# Reading an antibody interface on a flavin reductase

A cysteine flanked by glycines marks the site, in a loop of a flavin reductase from an unclassified Micromonospora. The binder is an antibody Fv. All structures and binding outcomes here come from computation, not measurement.

Target, possibly a single domain: MEPHRPLKPLWVCAGCGDPWPCAVARLLLRARHETDRVRLYVLLTAVFAQAARDLYTLNPYDTPRPHALFARFVDWSDPRFR

Starting binder: VH: QVQLQQSDAELVKPGASVKISCKASGYNFTDDAIHWAKQKPEQGLEWIGYINPVNGKTKYNEKFKGKATLTADKSSSTAYMQLNSLTSEDSAVYFCKRSVVDHWGQGTTLTVSS VL: DIQMTQSPASLSVSVGETVTITCRASENIYSHLAWYQQKQGKSPQLLVYAASILADGVPSRFSGSGSGTQYSLKINSLQSEDFGSYYCQHFFNRPFTFGGGTRLEIK

Backbone model:
């Protein structure tokens, strides 16, 4: 079982209940992609797309702005900042 | 098999402190948060907080700040909740719980009586 | 804090009947809701999460529905093992509060 995995379709951390990726999930993802941070960034953009779809399906009238979701799911992994 | 084994029931006097344990087995203890909940017949269930054993970071329901202190010991795979300055309002069953949607401990009954 | 108002507080019904239990959140919880069953003297067990997704091993006679601030758990064709207490809990933001519970008893 993946530690601190997303609880889909809510995208909270299954472990702690905080918004995924939680602080622990971010650490684990960076460690797993230590040698290829661009691949992590690309992976998270795909994850962002799935999360946006799930959150819209659950709450079609109150979905967070795309820019806010992108910041949550992707911006923290920006490969320009080693 | 995932299991959360809690310490035995406690009978204590007002003003005392207790420390309830929650020993995890069947998974890597640092992989998930441990949540705690209080159950009273009149008030039902209340979420107390969680601890991330990997780094010791905690989050509390504001209602329980100052009352409850959550700790974890990675070497023994055991989470702890200390309750201070006990009153009769603290008499309840306390549960530990792995993650949001997963395994609960069996519960620990605390009775505060003079 | 988001408060969960659960109704009814208790319900007396017969085997084979259909039951609906409701939870109302004080603000939108965006389907971040779980339902639990608790038998006397036991720990709670997950039935439903994300408002409508059944947990593994839960019989199909259980179903969850709702959105926004209003959610329901429905139990079709009650079995003798379904009697006990039921709780909702939200996990939209901390604290993750529970409803007051519903005690389901044999008529």
């Amino acid at each position: 079982m993946e530690p601190h995995r997303p609880l889909k379709p809510l995208w909270v951390c299954a472990g702690c209940g905080d918004p995924w990726p939680c602080a622990v999930a971010r650490l684990l993802l960076r460690a797993r992609h230590e040698t290829d941070r661009v691949r992590l960034y690309v992976l998270l953009t795909a994850v962002f797309a799935q999360a946006a779809r799930d959150l819209y399906t659950l709450n079609p009238y109150d979905t967070p702005r795309p820019h806010a979701l992108f910041a949550r799911f992707v911006d923290w992994s920006d490969p320009r900042f080693r | 098999q995932v299991q959360l084994q809690q310490s035995d029931a406690e009978l204590v006097k007002p003003g005392a402190s207790v420390k309830i344990s929650c020993k995890a087995s069947g998974y890597n203890f640092t992989d998930d948060a441990i949540h705690w909940a209080k159950q009273k017949p009149e008030q039902g269930l209340e979420w107390i907080g969680y601890i991330n054993p990997v780094n010791g970071k905690t989050k509390y329901n504001e209602k329980f700040k100052g009352k409850a202190t959550l700790t974890a010991d990675k070497s023994s795979s055991t989470a702890y909740m200390q309750l201070n300055s006990l009153t009769s309002e603290d008499s309840a069953v306390y549960f530990c719980k792995r993650s949001v949607v997963d395994h609960w401990g069996q519960g620990t009954t605390l009775t505060v009586s003079s | 804090d988001i408060q969960m108002t659960q109704s009814p507080a208790s319900l007396s019904v017969s085997v084979g009947e259909t039951v609906t239990i409701t939870c109302r959140a004080s603000e939108n919880i965006y389907s971040h809701l779980a339902w639990y069953q608790q038998k006397q003297g036991k720990s709670p067990q997950l039935l439903v999460y994300a408002a409508s997704i059944l947990a593994d091993g839960v019989p199909s006679r259980f179903s969850g529905s709702g959105s926004g601030t209003q959610y329901s758990l429905k139990i079709n064709s009650l079995q003798s093992e379904d009697f006990g207490s039921y709780y909702c809990q939200h996990f939209f933001n901390r604290p993750f509060t529970f409803g007051g519970g519903t005690r389901l008893e044999i008529k």

Numbering runs sequentially along each chain. Binder residues are labelled heavy or light, and all others belong to the target. Each step mutates the reference, the best design so far, and mutations carry forward only when predicted binding improves.

## The rim and the central loop

Step 1. How do heavy N52S and light Y30Q affect complex formation?

Prediction: It is favoured, and this becomes the reference. Heavy S52 in CDR-H2 still grazes H4 and V24 but leaves C16. Light Q30 in CDR-L1 keeps tyrosine's contacts with N59 and D62, including its backbone hydrogen bond to N59. Heavy V100 gains a backbone bond with G15 and contact with G17, suggesting closer seating, although heavy R98 nears the like-charged R5.

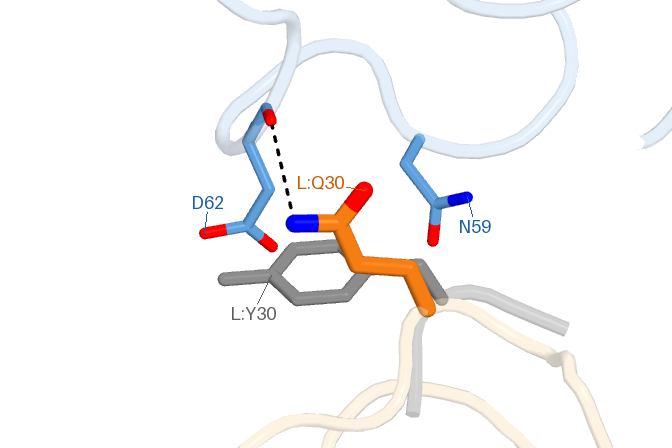
Light Y30Q beside N59 and D62, with the old side chain gray, the new one orange and target residues blue. The close-ups each come from a single predicted structure, whose polar contacts are dashed; the discussion ignores those that don't recur across predictions.

Step 2. What verdict do heavy K57V and light R94Y earn?

Prediction: Very unfavourable, with no dependable pose. Heavy K57 only brushes A23 and V24, but light R94 in CDR-L3 forms a salt bridge with D18. Neutral tyrosine cannot replace that charge, making it the likelier culprit.

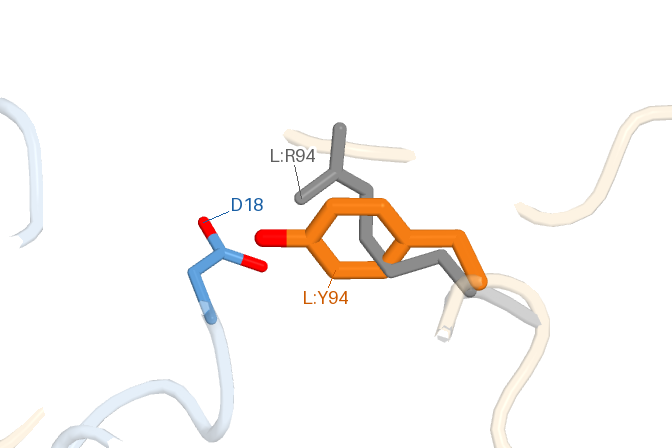
Light R94Y near D18, overlaid on the reference pose.

Step 3. Does the variant with heavy S99N, heavy V100I and light Q30Y beat the reference?

Prediction: No, it binds worse. In CDR-H3, heavy N99 sits closer against A14 and G15, while heavy I100 adds C16 but loses the backbone bond with G15. Light Y30 stops packing against N59, light N28 loses its hydrogen bond to D62, and light F91 leaves L7. Light-chain losses may outweigh the added packing.

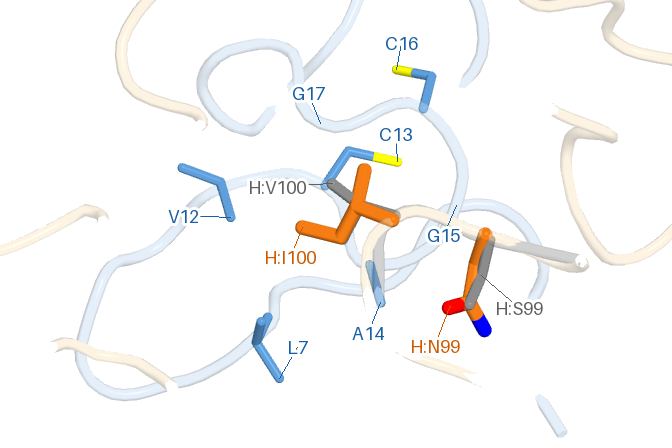
Heavy V100I and S99N beside L7 and the loop from V12 to G17.

Step 4. What happens to the complex with heavy Y50T, light S31M and light I53T?

Prediction: It is strongly disfavoured, and no pose is convincing. Heavy Y50 rests on C16 and hydrogen-bonds to D18, a reach threonine probably lacks. Light I53T makes the contact with P9 more polar, and light S31M adds bulk beside L58. Any could contribute.

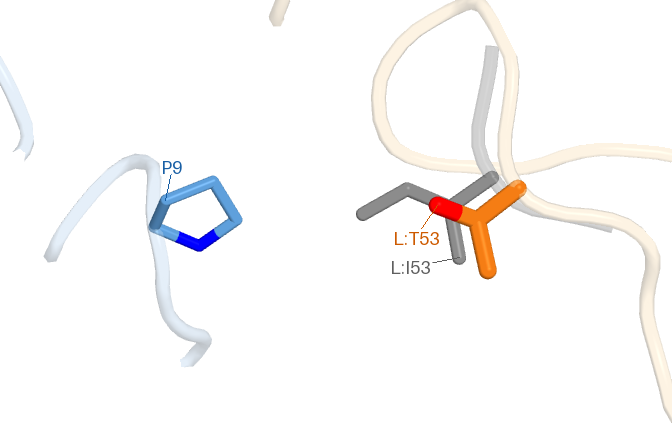
Light I53T near P9, overlaid on the reference pose.

Step 5. How would you judge heavy V100F with light Q30H?

Prediction: Binding falls steeply, leaving the pose uncertain. Heavy V100 lies against the backbone of A14 and G15, where phenylalanine may not fit. Histidine also replaces a flexible amide beside N59 and D62.

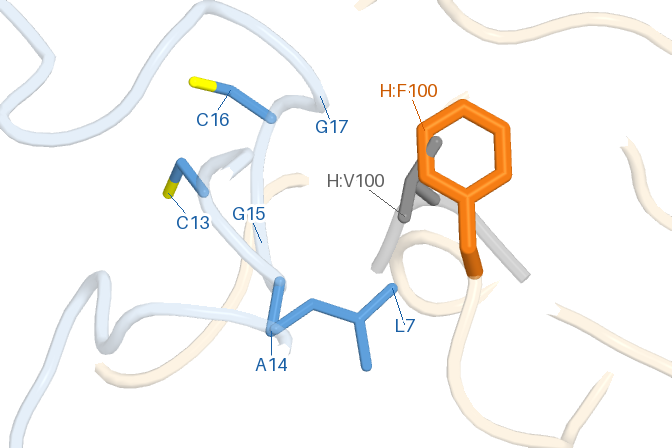
Heavy V100F near L7 and C13 to G17, overlaid on the reference pose.

## Charged and polar contacts

Step 6. Is heavy D32W with light Q30H a better binder?

Prediction: No, it is far worse, without a reliable pose. Tryptophan removes the salt bridge between heavy D32 in CDR-H1 and R5. Light Q30H is shared with step 5, however, so it could underlie both results.

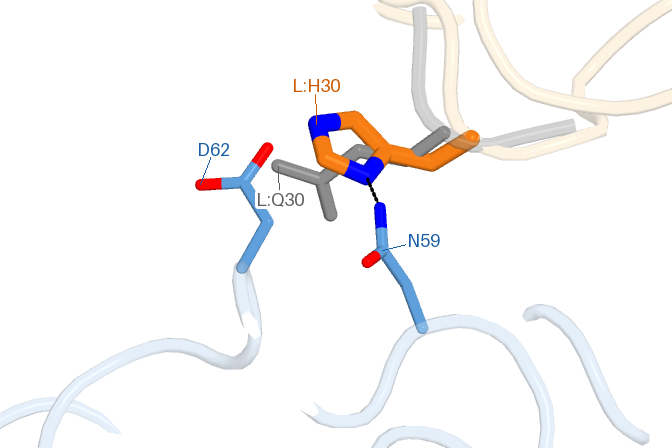
Light Q30H beside N59 and D62.

Step 7. How does the complex fare with heavy S99A, light S31D and light R94I?

Prediction: It is heavily disfavoured, and its arrangement is unresolved. Isoleucine cannot pair with D18, echoing step 2. Aspartate also puts a charge against nonpolar L58, while heavy S99A alters only a faint contact with A14 and G15.

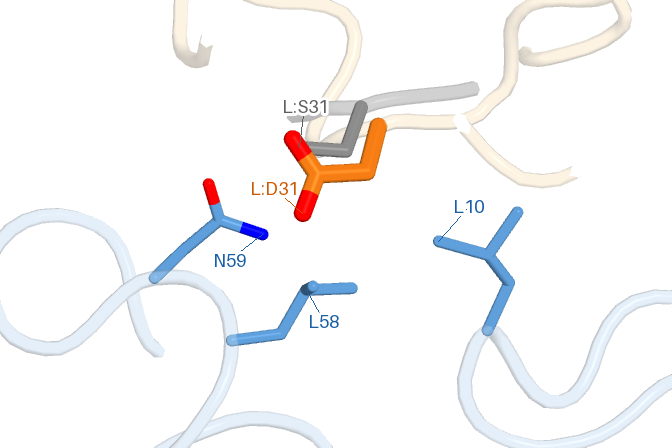
Light S31D near L10, L58 and N59, overlaid on the reference pose.

Step 8. What is your verdict on heavy Y50H, heavy S52R and light F96Y?

Prediction: Very unfavourable, with no trustworthy pose. Histidine may fall short of D18, arginine may crowd H4 and V24, and tyrosine adds a hydroxyl where light F96 meets G17. Their effects cannot be separated.

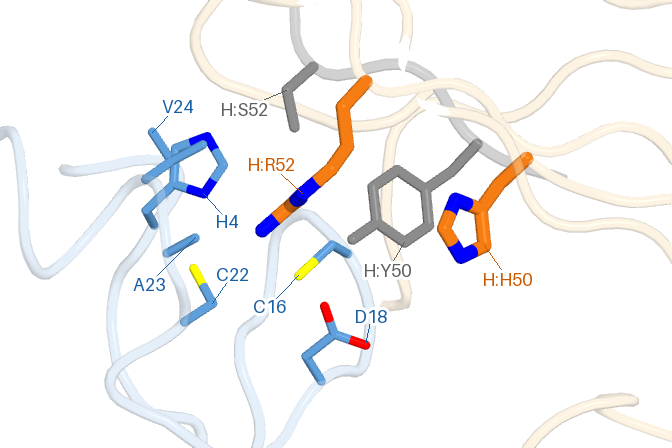
Heavy S52R and Y50H near H4, C16, D18 and V24.

## Packing around the loop

Step 9. Do heavy S99M and light A50D improve on the reference?

Prediction: No, binding is much weaker and no clear pose emerges. Light A50 in CDR-L2 lies against L10, probably a poor neighbour for a carboxylate. Methionine may also be too long beside A14 and G15.

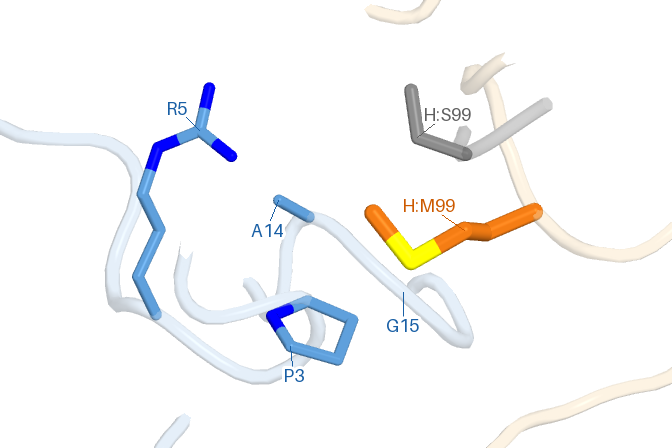
Heavy S99M near P3, R5, A14 and G15.

Step 10. What do heavy Y50I, heavy V100A and light I53A do to complex formation?

Prediction: They strongly disfavour it, and placement is uncertain. Each shrinks a packing side chain, respectively against C16, against A14 and G17, and against P9. The hydroxyl that bonds to D18 also goes. Lost surface contact is a plausible cause.

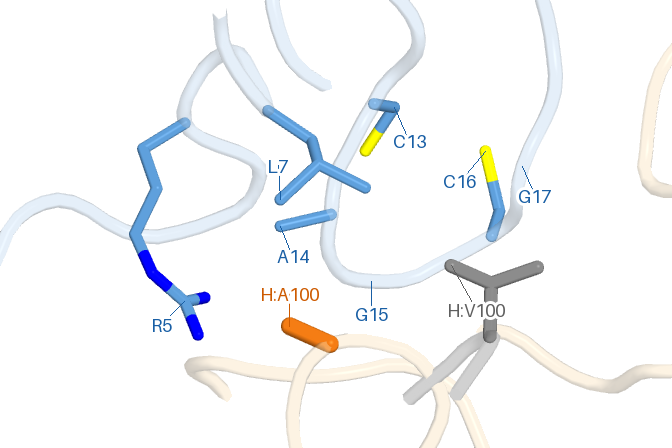
Heavy V100A near L7 and C13 to G17, overlaid on the reference pose.

Step 11. How do you rate heavy Y50L with heavy V100A?

Prediction: Binding drops sharply, again without a credible pose. Light I53 is intact, so changing the heavy-chain pair is enough. Leucine lacks tyrosine's ring and hydroxyl, and alanine probably covers less of the loop.

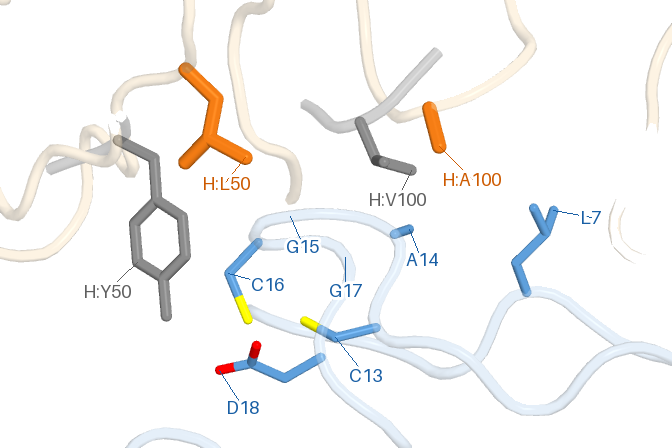
Heavy V100A and Y50L beside L7 and C13 to D18.

Step 12. Does the variant with heavy V54L, heavy S99N and light F96H outperform the reference?

Prediction: Yes, it binds better and becomes the reference. Heavy L54 packs against the helical L28, whereas valine only grazes V24. Heavy N99 fits closer to A14 and G15, and heavy S52 gains a hydrogen bond to H4. Light H96 gives up G17 and merely brushes C16, while heavy A33 leaves C16 and light F91 leaves L7. The new contacts seem to outweigh these losses.

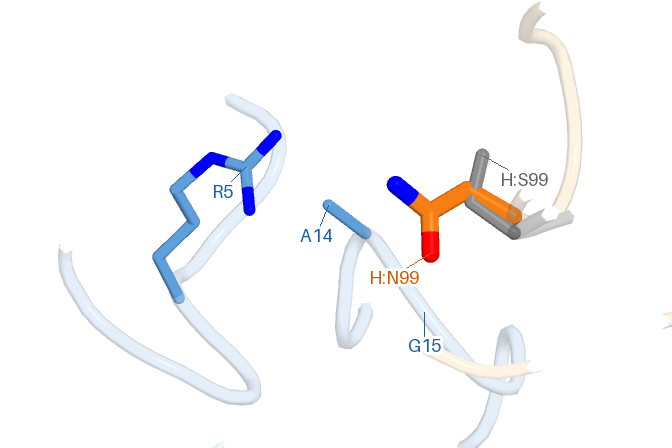
Heavy S99N beside R5, A14 and G15.

## The N-terminal stretch and the loop's neighbours

Step 13. What effect do heavy D31L and light F91P have on the complex?

Prediction: It is disfavoured. Heavy L31 keeps contact with P3 and a backbone bond to H4, but light P91 abandons L10 and V12 and just skims G17. Elsewhere, contacts form with C16, D18 and L27, while others with H4, G17 and D62 lapse. Losing the aromatic cover is the likelier cause.

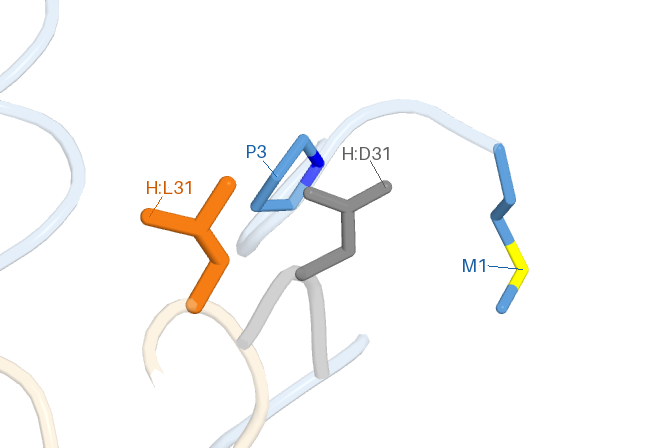
Heavy D31L beside M1 and P3.

Step 14. What verdict goes to light Y49E and light I53F?

Prediction: Strongly unfavourable, with no settled pose. The framework residue light Y49 lies against L7, and glutamate swaps its ring for a charge. Phenylalanine may also be too bulky against P9.

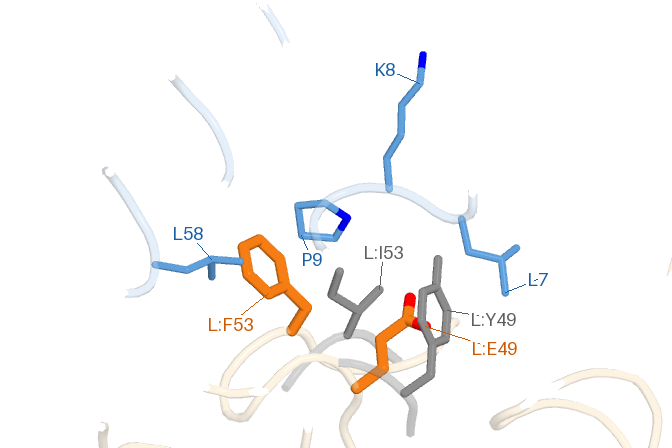
Light I53F and Y49E near L7, K8, P9 and L58.

Step 15. Is a binder with heavy H35Y, heavy Y50V and light H96M better than the reference?

Prediction: No, it is far worse. Heavy Y35 loses histidine's hydrogen bond to the G15 backbone and only skims C16 and G17. Heavy V50 and light M96 make no stable contact, and heavy L54 and V100 lose contacts too. The loop appears to slip, despite a new bond from light R94 to the C16 backbone.

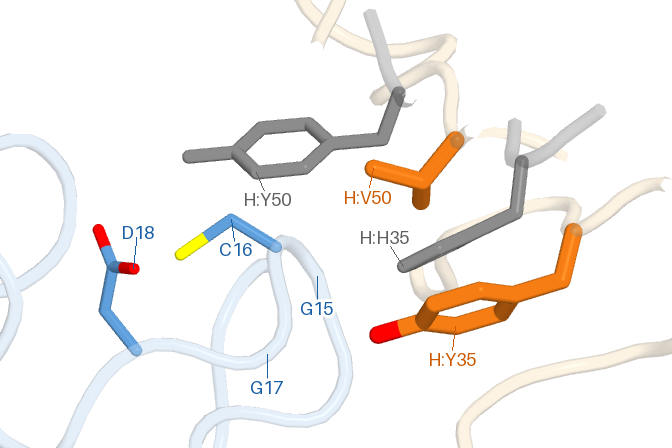
Heavy H35Y and Y50V beside G15 to D18.

Step 16. How do heavy N99S and light N28Y change complex formation?

Prediction: They leave it about the same, so the reference stays. Serine touches A14 and G15 more loosely, and tyrosine trades a hydrogen bond with D62 for packing. Heavy A33 and Y50 gain packing against C16 and D18 respectively, perhaps compensating.

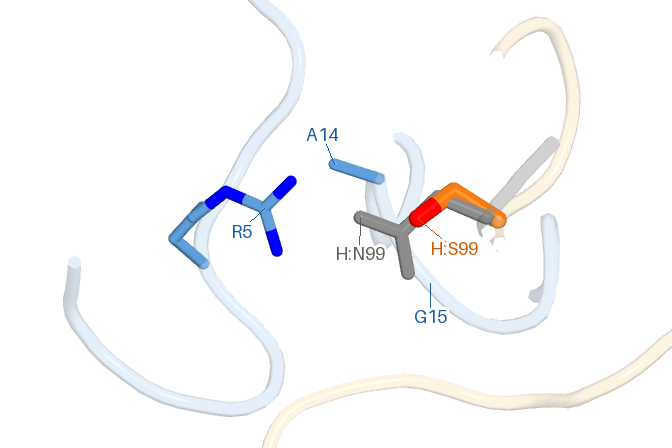
Heavy N99S beside R5, A14 and G15.

Step 17. What is the verdict on heavy P53A with heavy V100I?

Prediction: Favourable; binding rises and both mutations are kept. Neither proline nor alanine steadily touches the target, so any effect there is presumably indirect. Heavy I100 adds L7 and C16 to its packing, keeping the backbone bond with A14 but not G15. Heavy D31 gains M1 and loses its bond with H4, heavy H35 leaves C16, and heavy Y50 loses its bond to D18. Fuller nonpolar packing may compensate. Heavy N99 and I100 also occur in step 3, casting suspicion on light Q30Y there without isolating it.

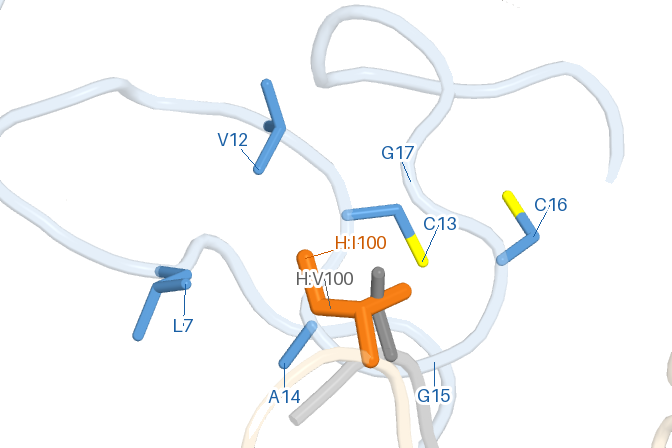
Heavy V100I beside L7 and V12 to G17.

## What the target wants

The best design carries heavy N52S, P53A, V54L, S99N and V100I with light Y30Q and F96H. It is predicted to bind far better than the start, with moderate confidence in its interface.

Final binder: VH: QVQLQQSDAELVKPGASVKISCKASGYNFTDDAIHWAKQKPEQGLEWIGYISALNGKTKYNEKFKGKATLTADKSSSTAYMQLNSLTSEDSAVYFCKRNIVDHWGQGTTLTVSS VL: DIQMTQSPASLSVSVGETVTITCRASENIQSHLAWYQQKQGKSPQLLVYAASILADGVPSRFSGSGSGTQYSLKINSLQSEDFGSYYCQHFFNRPHTFGGGTRLEIK

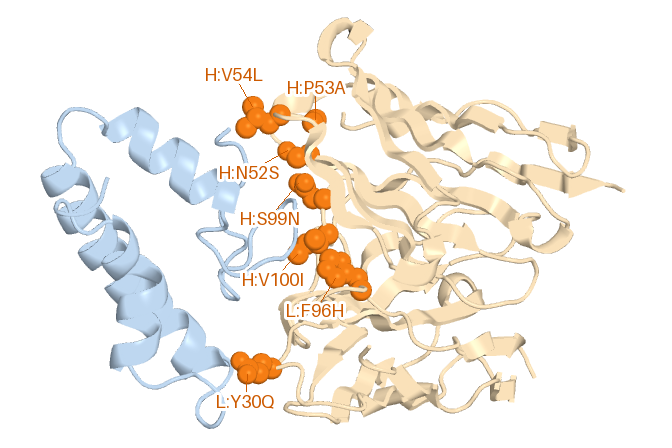
The final complex, with the target pale blue, the binder pale orange and mutated side chains as orange spheres.

Every step combines mutations, so individual preferences are inferences. At the A14 to G17 loop, the predictions favour heavy H35 bonding to the backbone, aromatic heavy Y50 against C16, asparagine or serine at heavy 99, and a branched aliphatic at heavy 100, with isoleucine in the best design.

They favour opposite charges for the target's D18 and R5, supplied by light R94 and heavy D32. The nonpolar stretch of L7, P9, L10 and V12 suits light Y49, A50, I53 and F91. At the rim, the favoured design has small heavy S52 by H4, heavy L54 against L28, and light Q30 by N59 and D62.

The predictions argue against removing either salt bridge, placing carboxylates against leucines, replacing heavy Y50 or light F91, putting rings at light 30, or making heavy 100 much larger or smaller.